# Shaping a minibinder for a DUF4878 protein

The target is a DUF4878 domain-containing protein from a Solirubrobacterales bacterium. Its site spans helices, strands and loops, with nonpolar patches bordered by charged side chains.

Target sequence: MFSSVDKAMADGDFAGACARFSSHQQATIVAGANRAGIKVTACAGALSTLIKRTGITRAQLAQTFGGGAAPKVQAVSVHGNQATVTYTTSTQGRKYTETDALVRESGQWKADRVVKRDPSG

The starting design is a helical minibinder of 85 residues: DEVIKEAEELIKFKKKLKLFLKGLFIIIKKNVKKLTKKQKKIVKKLLELLISLFKKVFNMGDDDDFKKFKKEKKELEEEEEEEEN

The predicted pose of the binder on its target:
Amino acid sequence: MFSSVDKAMADGDFAGACARFSSHQQATIVAGANRAGIKVTACAGALSTLIKRTGITRAQLAQTFGGGAAPKVQAVSVHGNQATVTYTTSTQGRKYTETDALVRESGQWKADRVVKRDPSG
Amino acid sequence: DEVIKEAEELIKFKKKLKLFLKGLFIIIKKNVKKLTKKQKKIVKKLLELLISLFKKVFNMGDDDDFKKFKKEKKELEEEEEEEEN
């Protein structure tokens, strides 16, 4: 029962990986794929299409999603089935403070959206 | 405590997913000149999906790599217009 989402990606279980996104985020991904002309009914189809059309192998997925350290969470606010988390991230040498929204669905916390990113510094 | 651990897993995953998507763009860009007309139409759709993911999943409309995605898509759109005319 402690399968990581990284393992799901590495194993090609895209439905399992997508299940760690909230239903709202999954719907947004599906809508984006369909607007792009990639006709899918589920989040897993969007990920599968990207991987199949670019020729990425299972070994390459495992290398990409294996390992790595989690960033330290700086702040968490929980209100019922909703939460926000704040952490520091960097992109090309620039540091940002990012706040993500999580929702609890079916007893599990899911990634819902990025609320904001602010330069830090 | 429980939400913190789950958040850390999800943040780690999203970071890797973002890097993975940037890697896909690099593969697309290196190979686009070799593609057939039909394959370029598929690649345009893949680029549009990557743009959507960066905007909607990662809220990164101002990222330098996001700008590169949009530039590559625009070049493919211009190429299609020239071939149709």
């Amino acid at each position: 029962m402690f399968s990581s989402v990284d393992k799901a990606m590495a194993d090609g279980d895209f439905a399992g990986a997508c299940a760690r996104f909230s239903s709202h985020q999954q719907a947004t991904i599906v809508a984006g794929a369909n607007r792009a002309g990639i006709k899918v009914t589920a989040c897993a189809g969007a990920l599968s299409t990207l991987i199949k059309r670019t020729g990425i192998t299972r070994a390459q997925l495992a290398q990409t999603f294996g390992g790595g350290a989690a960033p330290k969470v700086q702040a968490v606010s929980v209100h019922g089935n909703q939460a926000t988390v704040t952490y520091t991230t960097s992109t090309q040498g620039r540091k940002y403070t990012e706040t993500d929204a999580l929702v609890r669905e079916s007893g599990q916390w899911k990634a819902d959206r990025v609320v904001k990113r602010d330069p830090s510094g | 405590d429980e939400v913190i651990k789950e958040a850390e897993e999800l943040i780690k995953f999203k970071k890797k997913l973002k890097l993975f998507l940037k890697g896909l763009f690099i593969i697309i860009k290196k190979n686009v000149k070799k593609l057939t007309k039909k394959q370029k139409k598929i690649v345009k759709k893949l680029l549009e999906l990557l743009i959507s993911l960066f905007k909607k999943v990662f809220n990164m409309g101002d990222d330098d790599d996001f700008k590169k995605f949009k530039k590559e898509k625009k070049e493919l759109e211009e190429e299609e217009e020239e071939e149709e005319n």

All structures and binding effects here are computed rather than measured, so they may be mistaken. Each candidate is compared with its parent, the best design so far, and its changes carry forward only if it becomes the new parent. Residues are the binder's unless marked as the target's.

## The faces of helices 1 and 2

Leu10 lies against target Arg20, Lys110 and Ala111, and Leu46 against target Leu50 and Arg53. With L10D and L46Y, does the binder hold on any differently?

Yes, its predicted hold is far weaker. Asp10 forms a salt bridge with target Arg20 while Glu9 loses its own, and Tyr46 hydrogen-bonds to target Arg53. Burying a carboxylate may cost more than these bonds repay, though the bulky tyrosine could also be responsible.

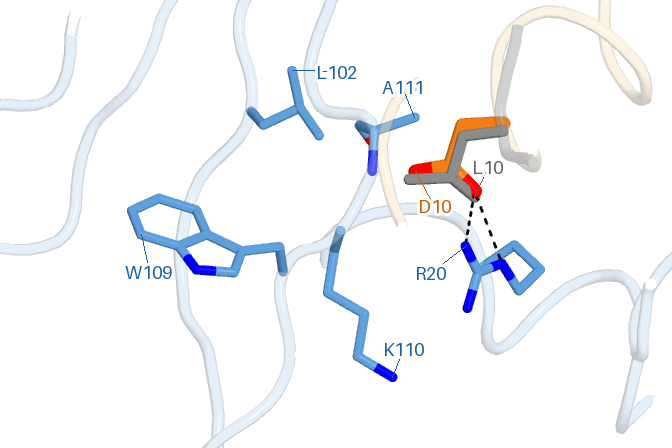
L10D, with the old side chain gray, the new one orange, and target residues including Arg20 and Ala111 blue. Here and below, any dashes link polar atoms that lie close in one sampled model; the discussion ignores those that don't recur across predictions.

Binder Leu50 meets target Leu50, and Asp63 grazes target Thr91. Do L50I and D63N make the binder less sticky?

No, it is predicted to be about equally sticky. Ile50 only brushes the target leucine, and Asn63 stays peripheral, so both changes seem too mild to matter.

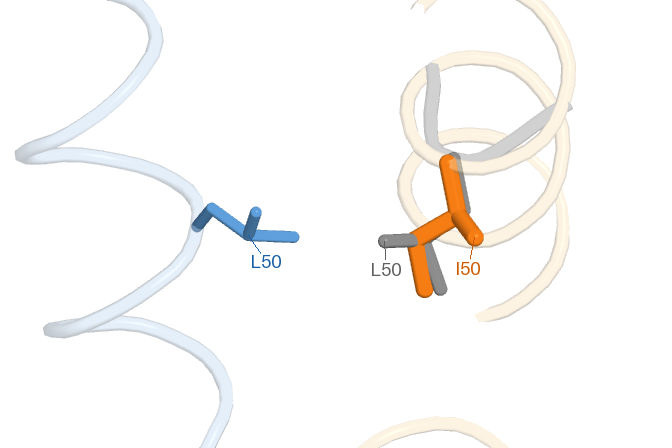
L50I beside target Leu50.

Glu8 touches target Val73, while Phe20 sits among target Ile51, Ile56, Leu61, Thr64 and Phe65. Do E8Y and F20W improve complementarity?

No, modelled binding is essentially unchanged. Tyr8 meets target Pro71. Trp20 reaches target Val5 and Met9 and hydrogen-bonds to target Asp6, but leaves several former neighbours, suggesting an even trade.

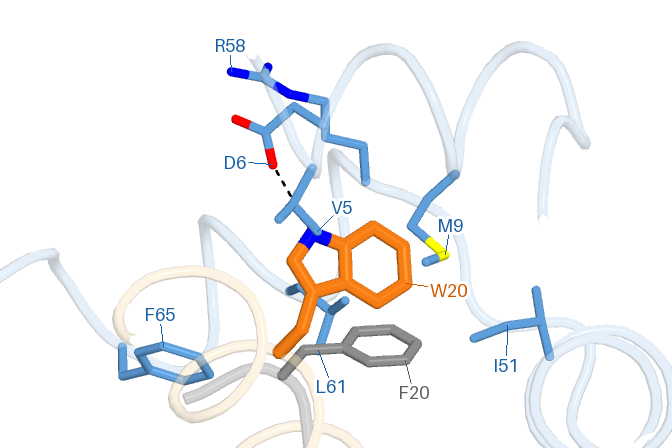
F20W among target Val5, Asp6, Met9, Ile51 and Leu61.

Lys45 rests on target Gly37 and Ile38, and Glu48 on target Ala36. After K45F and E48F, does binding go down?

Yes, predicted binding falls sharply. Phe45 touches target Ile38, and Phe48 target Arg35 and Ala36. These similar contacts do not explain the drop; perhaps this edge offers the rings too little shelter from water.

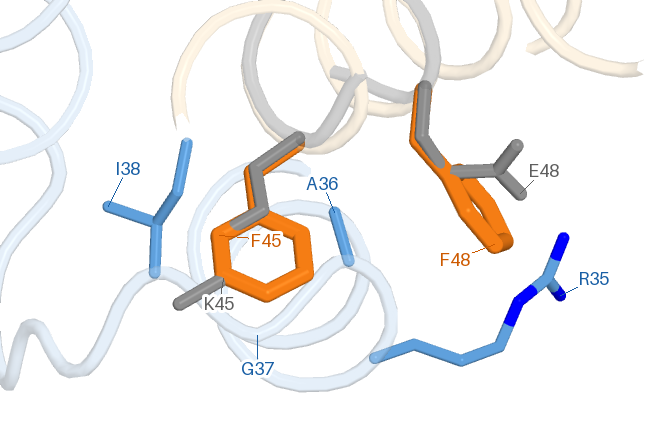
K45F and E48F beside target Arg35, Ala36, Gly37 and Ile38.

Ala7 faces target Val85, and Leu53 faces target Ile29. Do A7L and L53K alter the binder's grip?

Yes, the predicted grip is much poorer, and the binder cannot be placed reliably. Leucine may crowd the target's strands, or lysine may bring charge into a nonpolar contact.

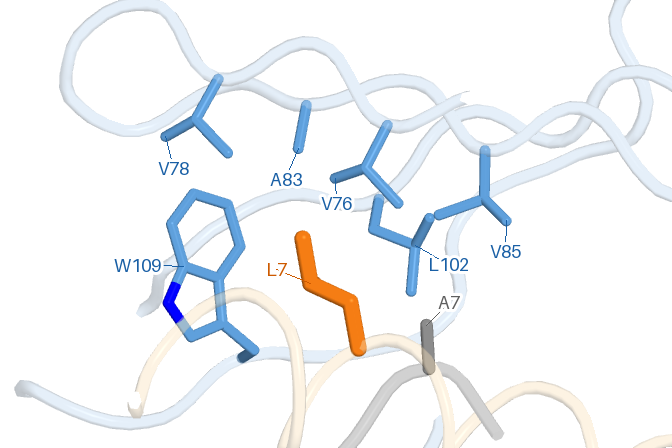
A7L near target Val76, Val85, Leu102 and Trp109.

Glu6 leans on target Trp109 and bonds to its backbone, while Phe20 occupies the patch around target Leu61. Is the binder less sticky with E6D and F20L?

No, it is predicted to be stickier, and this candidate becomes the parent. Asp6 keeps the backbone bond and adds a salt bridge to target Arg20. Leu20 nestles against target Ile51, Leu61 and Phe65. Either the added charge pair or an easier fit for leucine could account for the gain.

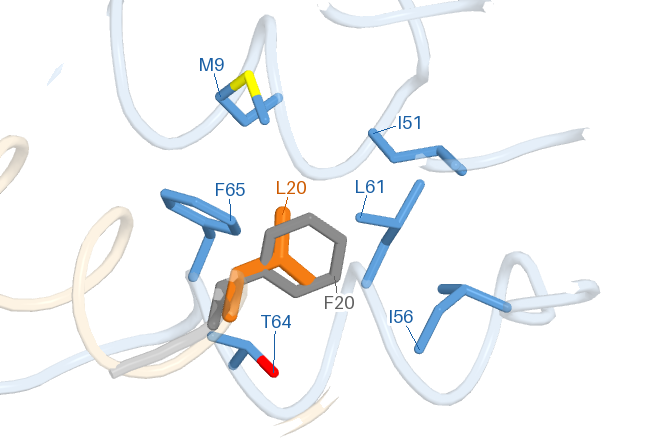
F20L among target Ile51, Leu61 and Phe65.

Ile4 touches target Val76, and Leu10 adjoins target Arg20, Lys110 and Ala111. Do I4K and L10I make a better match?

No, computed binding stays about the same. Lys4 shifts to target Val73, while Ile10 keeps leucine's partners and adds target Leu102. Preserving size and nonpolar character probably makes isoleucine acceptable here.

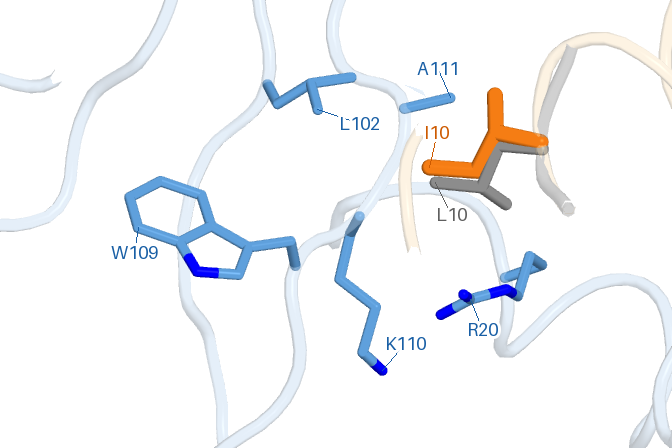
L10I beside target Arg20, Leu102, Lys110 and Ala111.

Glu9 touches target Ser3 and pairs with target Arg20; Leu49 sits among target Ala33, Ile38, Ala46 and Leu50. Does binding fall after E9H and L49K?

Yes, it is predicted to fall steeply, with no dependable bound arrangement. Lysine in a nonpolar pocket is a likely cause, although removing the acid beside target Arg20 may contribute.

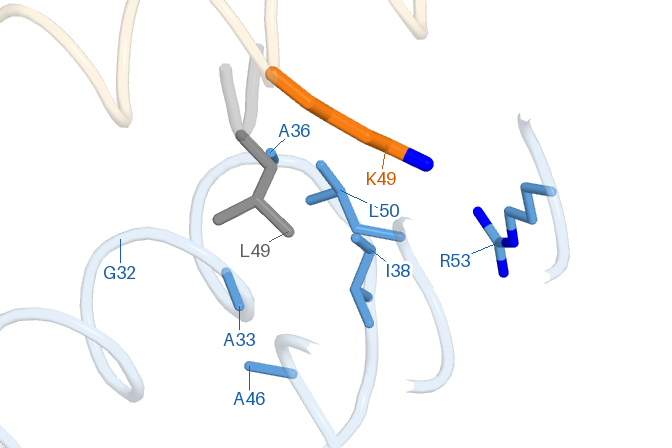
L49K among target Ala33, Ile38, Ala46 and Leu50.

## The helices and the loop after helix 2

Lys56 touches target Thr28 and bonds through its backbone to target Gln25, while Asp64 meets target Gln92. With K56R and D64M, is the hold any different?

Not really; the predicted hold is much as before. Arg56 preserves both contacts, though it approaches the like charge of target Arg35, and Met64 skims target Arg94. A new salt bridge from Asp63 to target Arg117 may offset small losses.

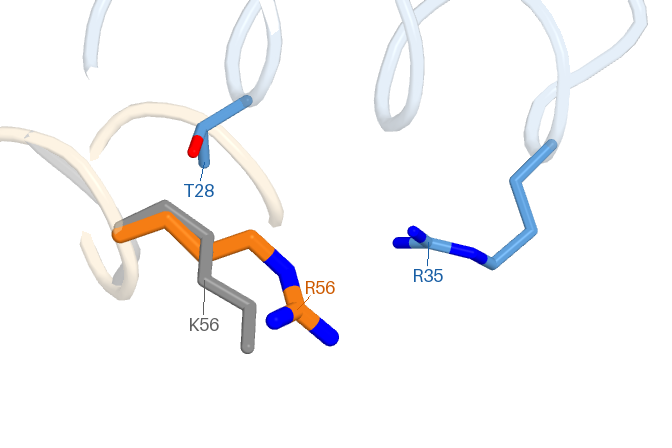
K56R near target Thr28 and Arg35.

Leu17 presses against target Phe21 and Phe65, and Asn59 bonds to the backbone of target Val114. Do L17Y and N59S reduce stickiness?

Yes, the binder is predicted to be far less sticky. Tyr17 exchanges target Phe65 for target Leu47, and Ser59 lacks the backbone bond. The larger, hydroxyl-bearing ring may suit this greasy patch poorly, and serine may be too short to replace asparagine.

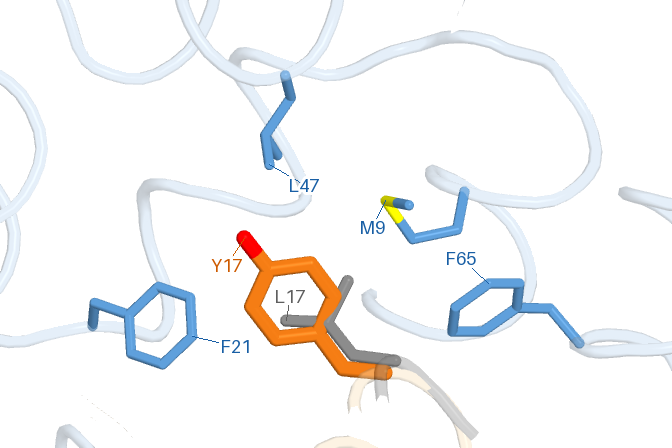
L17Y among target Met9, Phe21, Leu47 and Phe65.

Lys16 forms a salt bridge with target Asp6 and bonds to the backbones of target Phe65 and Gly67; Asp63 grazes target Thr91 and Gln92. Do K16H and D63Q improve the fit?

No, predicted binding is about level. His16 hydrogen-bonds to the same partners, and Gln63 remains marginal. Satisfying these polar groups may matter more than carrying a full positive charge.

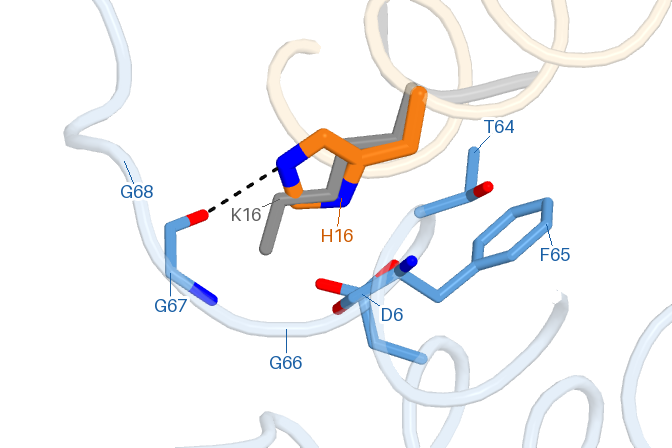
K16H beside target Asp6, Phe65 and Gly67.

Leu10 contacts target Arg20, Lys110 and Ala111, while Asn59 bonds to target Val114. Does binding decline with L10W and N59M?

Yes, computed binding declines. Trp10 reaches target Phe21 and bonds to target Asp100, while Leu17 and Val57 lose touch with that phenylalanine. Met59 lies along target Val114 to Lys116 without asparagine's side-chain bond. Crowding by tryptophan or the missing bond could explain the result.

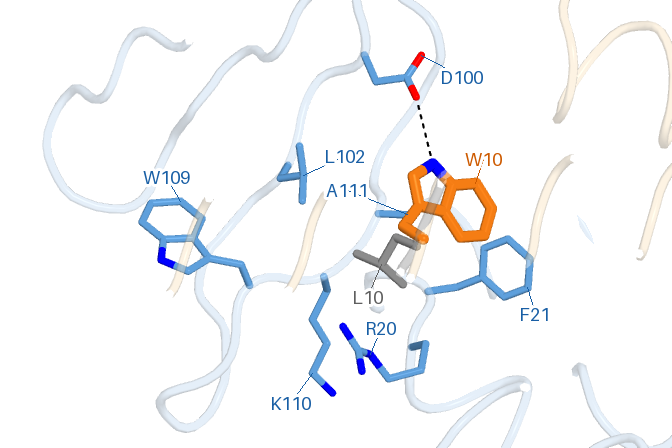
L10W near target Phe21, Asp100 and Ala111.

Leu24 covers target Leu50, Thr54 and Ile56, and Lys56 meets target Gln25 and Thr28. If we swap in L24F and K56L, does the hold change?

Yes, the modelled hold weakens. Phe24 loses target Ile56, Leu56 loses the backbone bond to target Gln25, and Ile28 parts from target Thr54. The helices may sit less snugly, through either change.

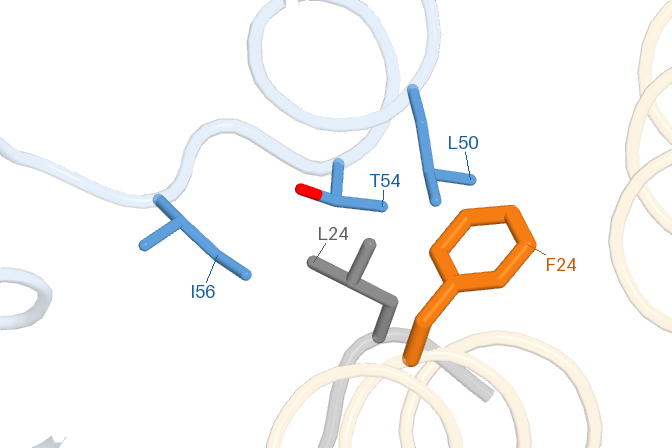
L24F against target Leu50, Thr54 and Ile56.

Leu10 lies by target Arg20 and Ala111, while Phe13 spans target Val5, Met9, Ala17, Phe21 and Phe65. Do L10Q and F13M leave the binder less sticky?

No, expected stickiness is similar. Gln10 bonds to the backbones of target Trp109 and Ala111, and Met13 touches target Ala17, Arg20 and Phe21. The neutral amide's hydrogen bonds may compensate for lost aromatic packing.

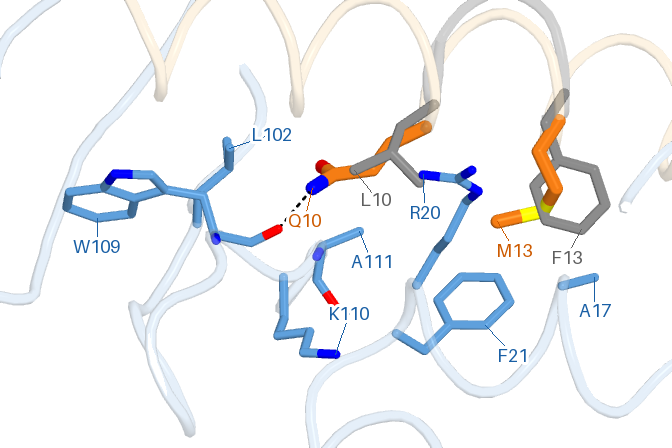
F13M and L10Q with target Ala17, Phe21, Trp109 and Ala111.

## Nonpolar pockets and the interface rim

Glu8 touches target Ala70, and Leu49 fills the pocket of target Ala33, Ile38, Ala46 and Leu50. Do E8D and L49I improve complementarity?

No, predicted binding is far worse. Ile49 no longer reaches target Ala46, and Asp8 only skims target Pro71 and Val73. Since position 8 accepts tyrosine in an earlier candidate, the pocket may need leucine's particular shape, though an effect of aspartate cannot be excluded.

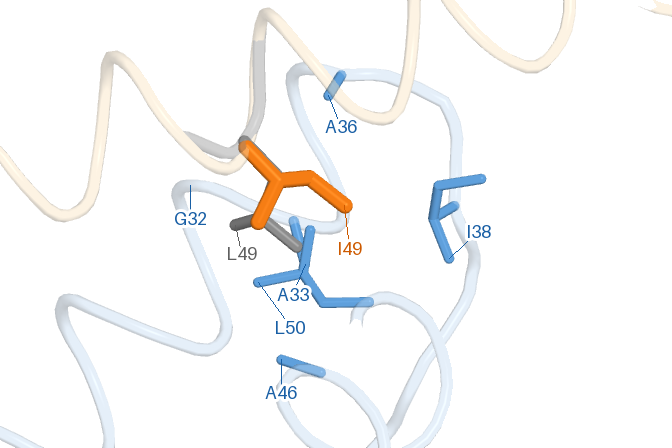
L49I among target Ala33, Ile38, Ala46 and Leu50.

Glu2 brushes target Trp109, and Asp64 rests on target Gln92. After E2D and D64E, does binding drop?

No, it is predicted to stay level. Both new residues make only glancing contact with the same partners. Length probably matters little for these outlying acids.

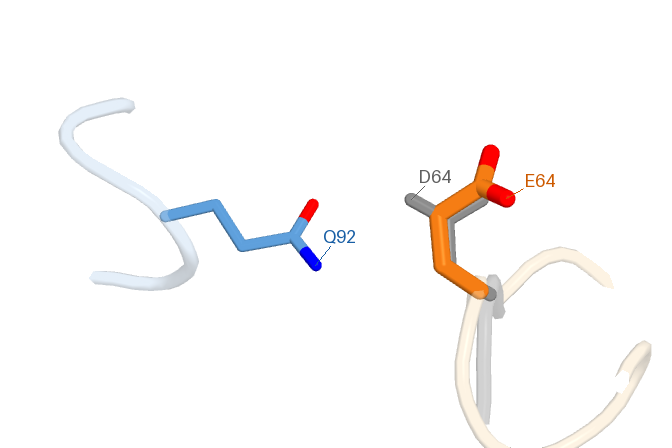
D64E beside target Gln92.

Val3 meets target Val76, Val78 and Trp109, while Val57 meets target Phe21 and Ile29. Do V3F and V57E affect the grip?

Yes, the predicted grip loosens. Phe3 adds target Ala83 and Val85, but nearby Asp6 loses its links to target Arg20 and Trp109. Glu57 bonds to target Gln25 and leaves target Phe21. The ring may displace its neighbour, or the acid may suit a nonpolar spot poorly.

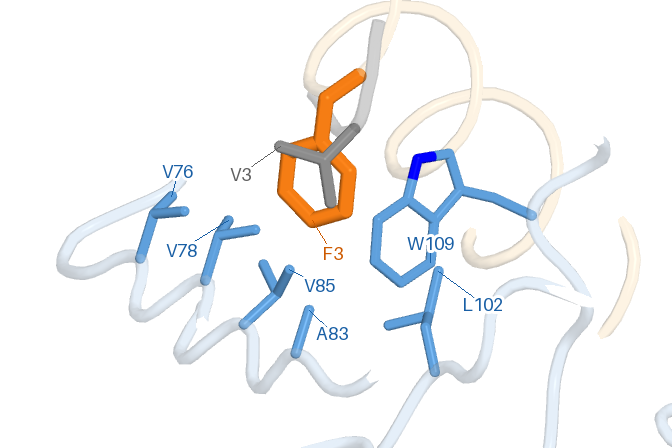
V3F among target Val76, Val78, Ala83, Val85 and Trp109.

Asp6 pairs with target Arg20 and bonds to the backbone of target Trp109, while Asp65 bonds to target Gln92. Is the binder less sticky with D6R and D65I?

No, computed stickiness is about equal. Arg6 still leans on target Trp109 but makes neither polar link, and Ile65 has no lasting contact. These bonds appear dispensable, perhaps because water competes for them at the rim.

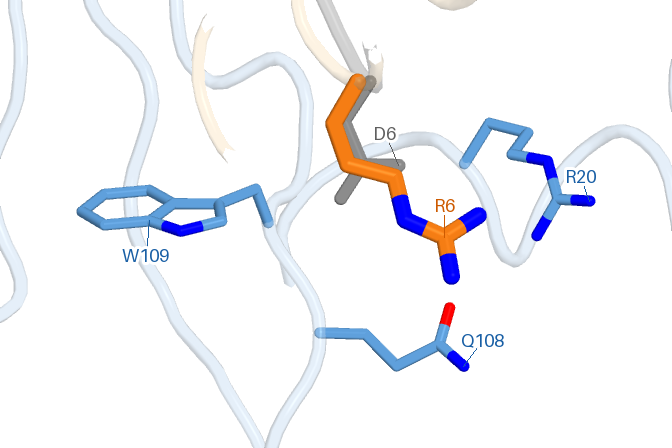
D6R near target Arg20, Gln108 and Trp109.

Ile4 contacts target Val76, while Phe69 in helix 3 has no consistent partner on the target. Do I4L and F69M improve the match?

Yes, predicted binding improves, and both changes are kept. Leu4 moves to target Val73, Ile11 gains target Val85, and Met69 makes no lasting contact. Helix 1 may settle better, but Lys4 also reaches target Val73 in a candidate with no gain, so the contacts leave the cause uncertain.

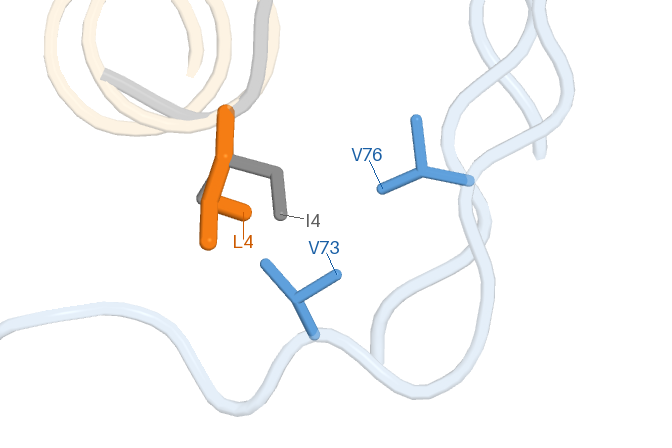
I4L beside target Val73 and Val76.

## The whole interface

The best design carries I4L, E6D, F20L and F69M. It is predicted to bind better than the start, with a confidently modelled interface.

Final sequence: DEVLKDAEELIKFKKKLKLLLKGLFIIIKKNVKKLTKKQKKIVKKLLELLISLFKKVFNMGDDDDFKKMKKEKKELEEEEEEEEN

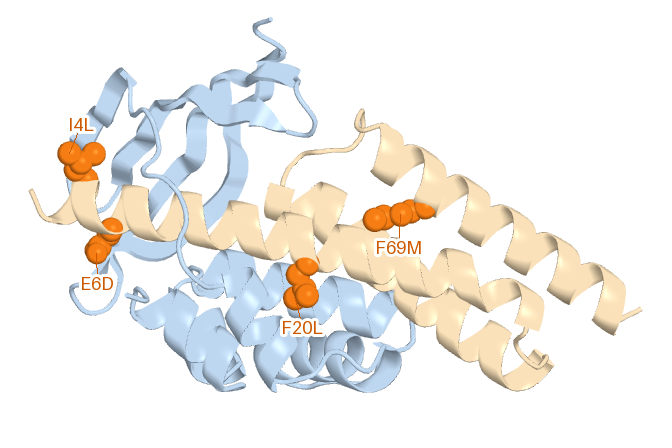
The final complex, with the target pale blue, the binder pale orange and side chains that differ from the start as orange spheres.

The predictions favor a nonpolar stripe along helix 1. Val3, Leu4, Ala7 and Ile11 face the target's strands and adjoining loop, while Phe13, Leu17, Leu20 and Leu24 cover its helices. Helix 2 adds Leu46, Leu49, Leu53 and Val57, and both candidates that replace Leu49 fare much worse. Position 10 accepts medium-sized, uncharged side chains: leucine, isoleucine or glutamine.

Around this core, they favor keeping Glu9 near target Arg20, a hydrogen-bond donor at position 16, Asn59 against the backbone of target Val114, and charged residues at 45 and 48. Positions 2 and 63 to 65 look permissive.

Because the changes come in pairs, each preference is an inference. Taken together, the predictions favor avoiding charge at 10, 49, 53 and 57, and avoiding extra bulk at 3, 7, 10, 17, 24 and 46, even where a larger side chain would touch more of the target.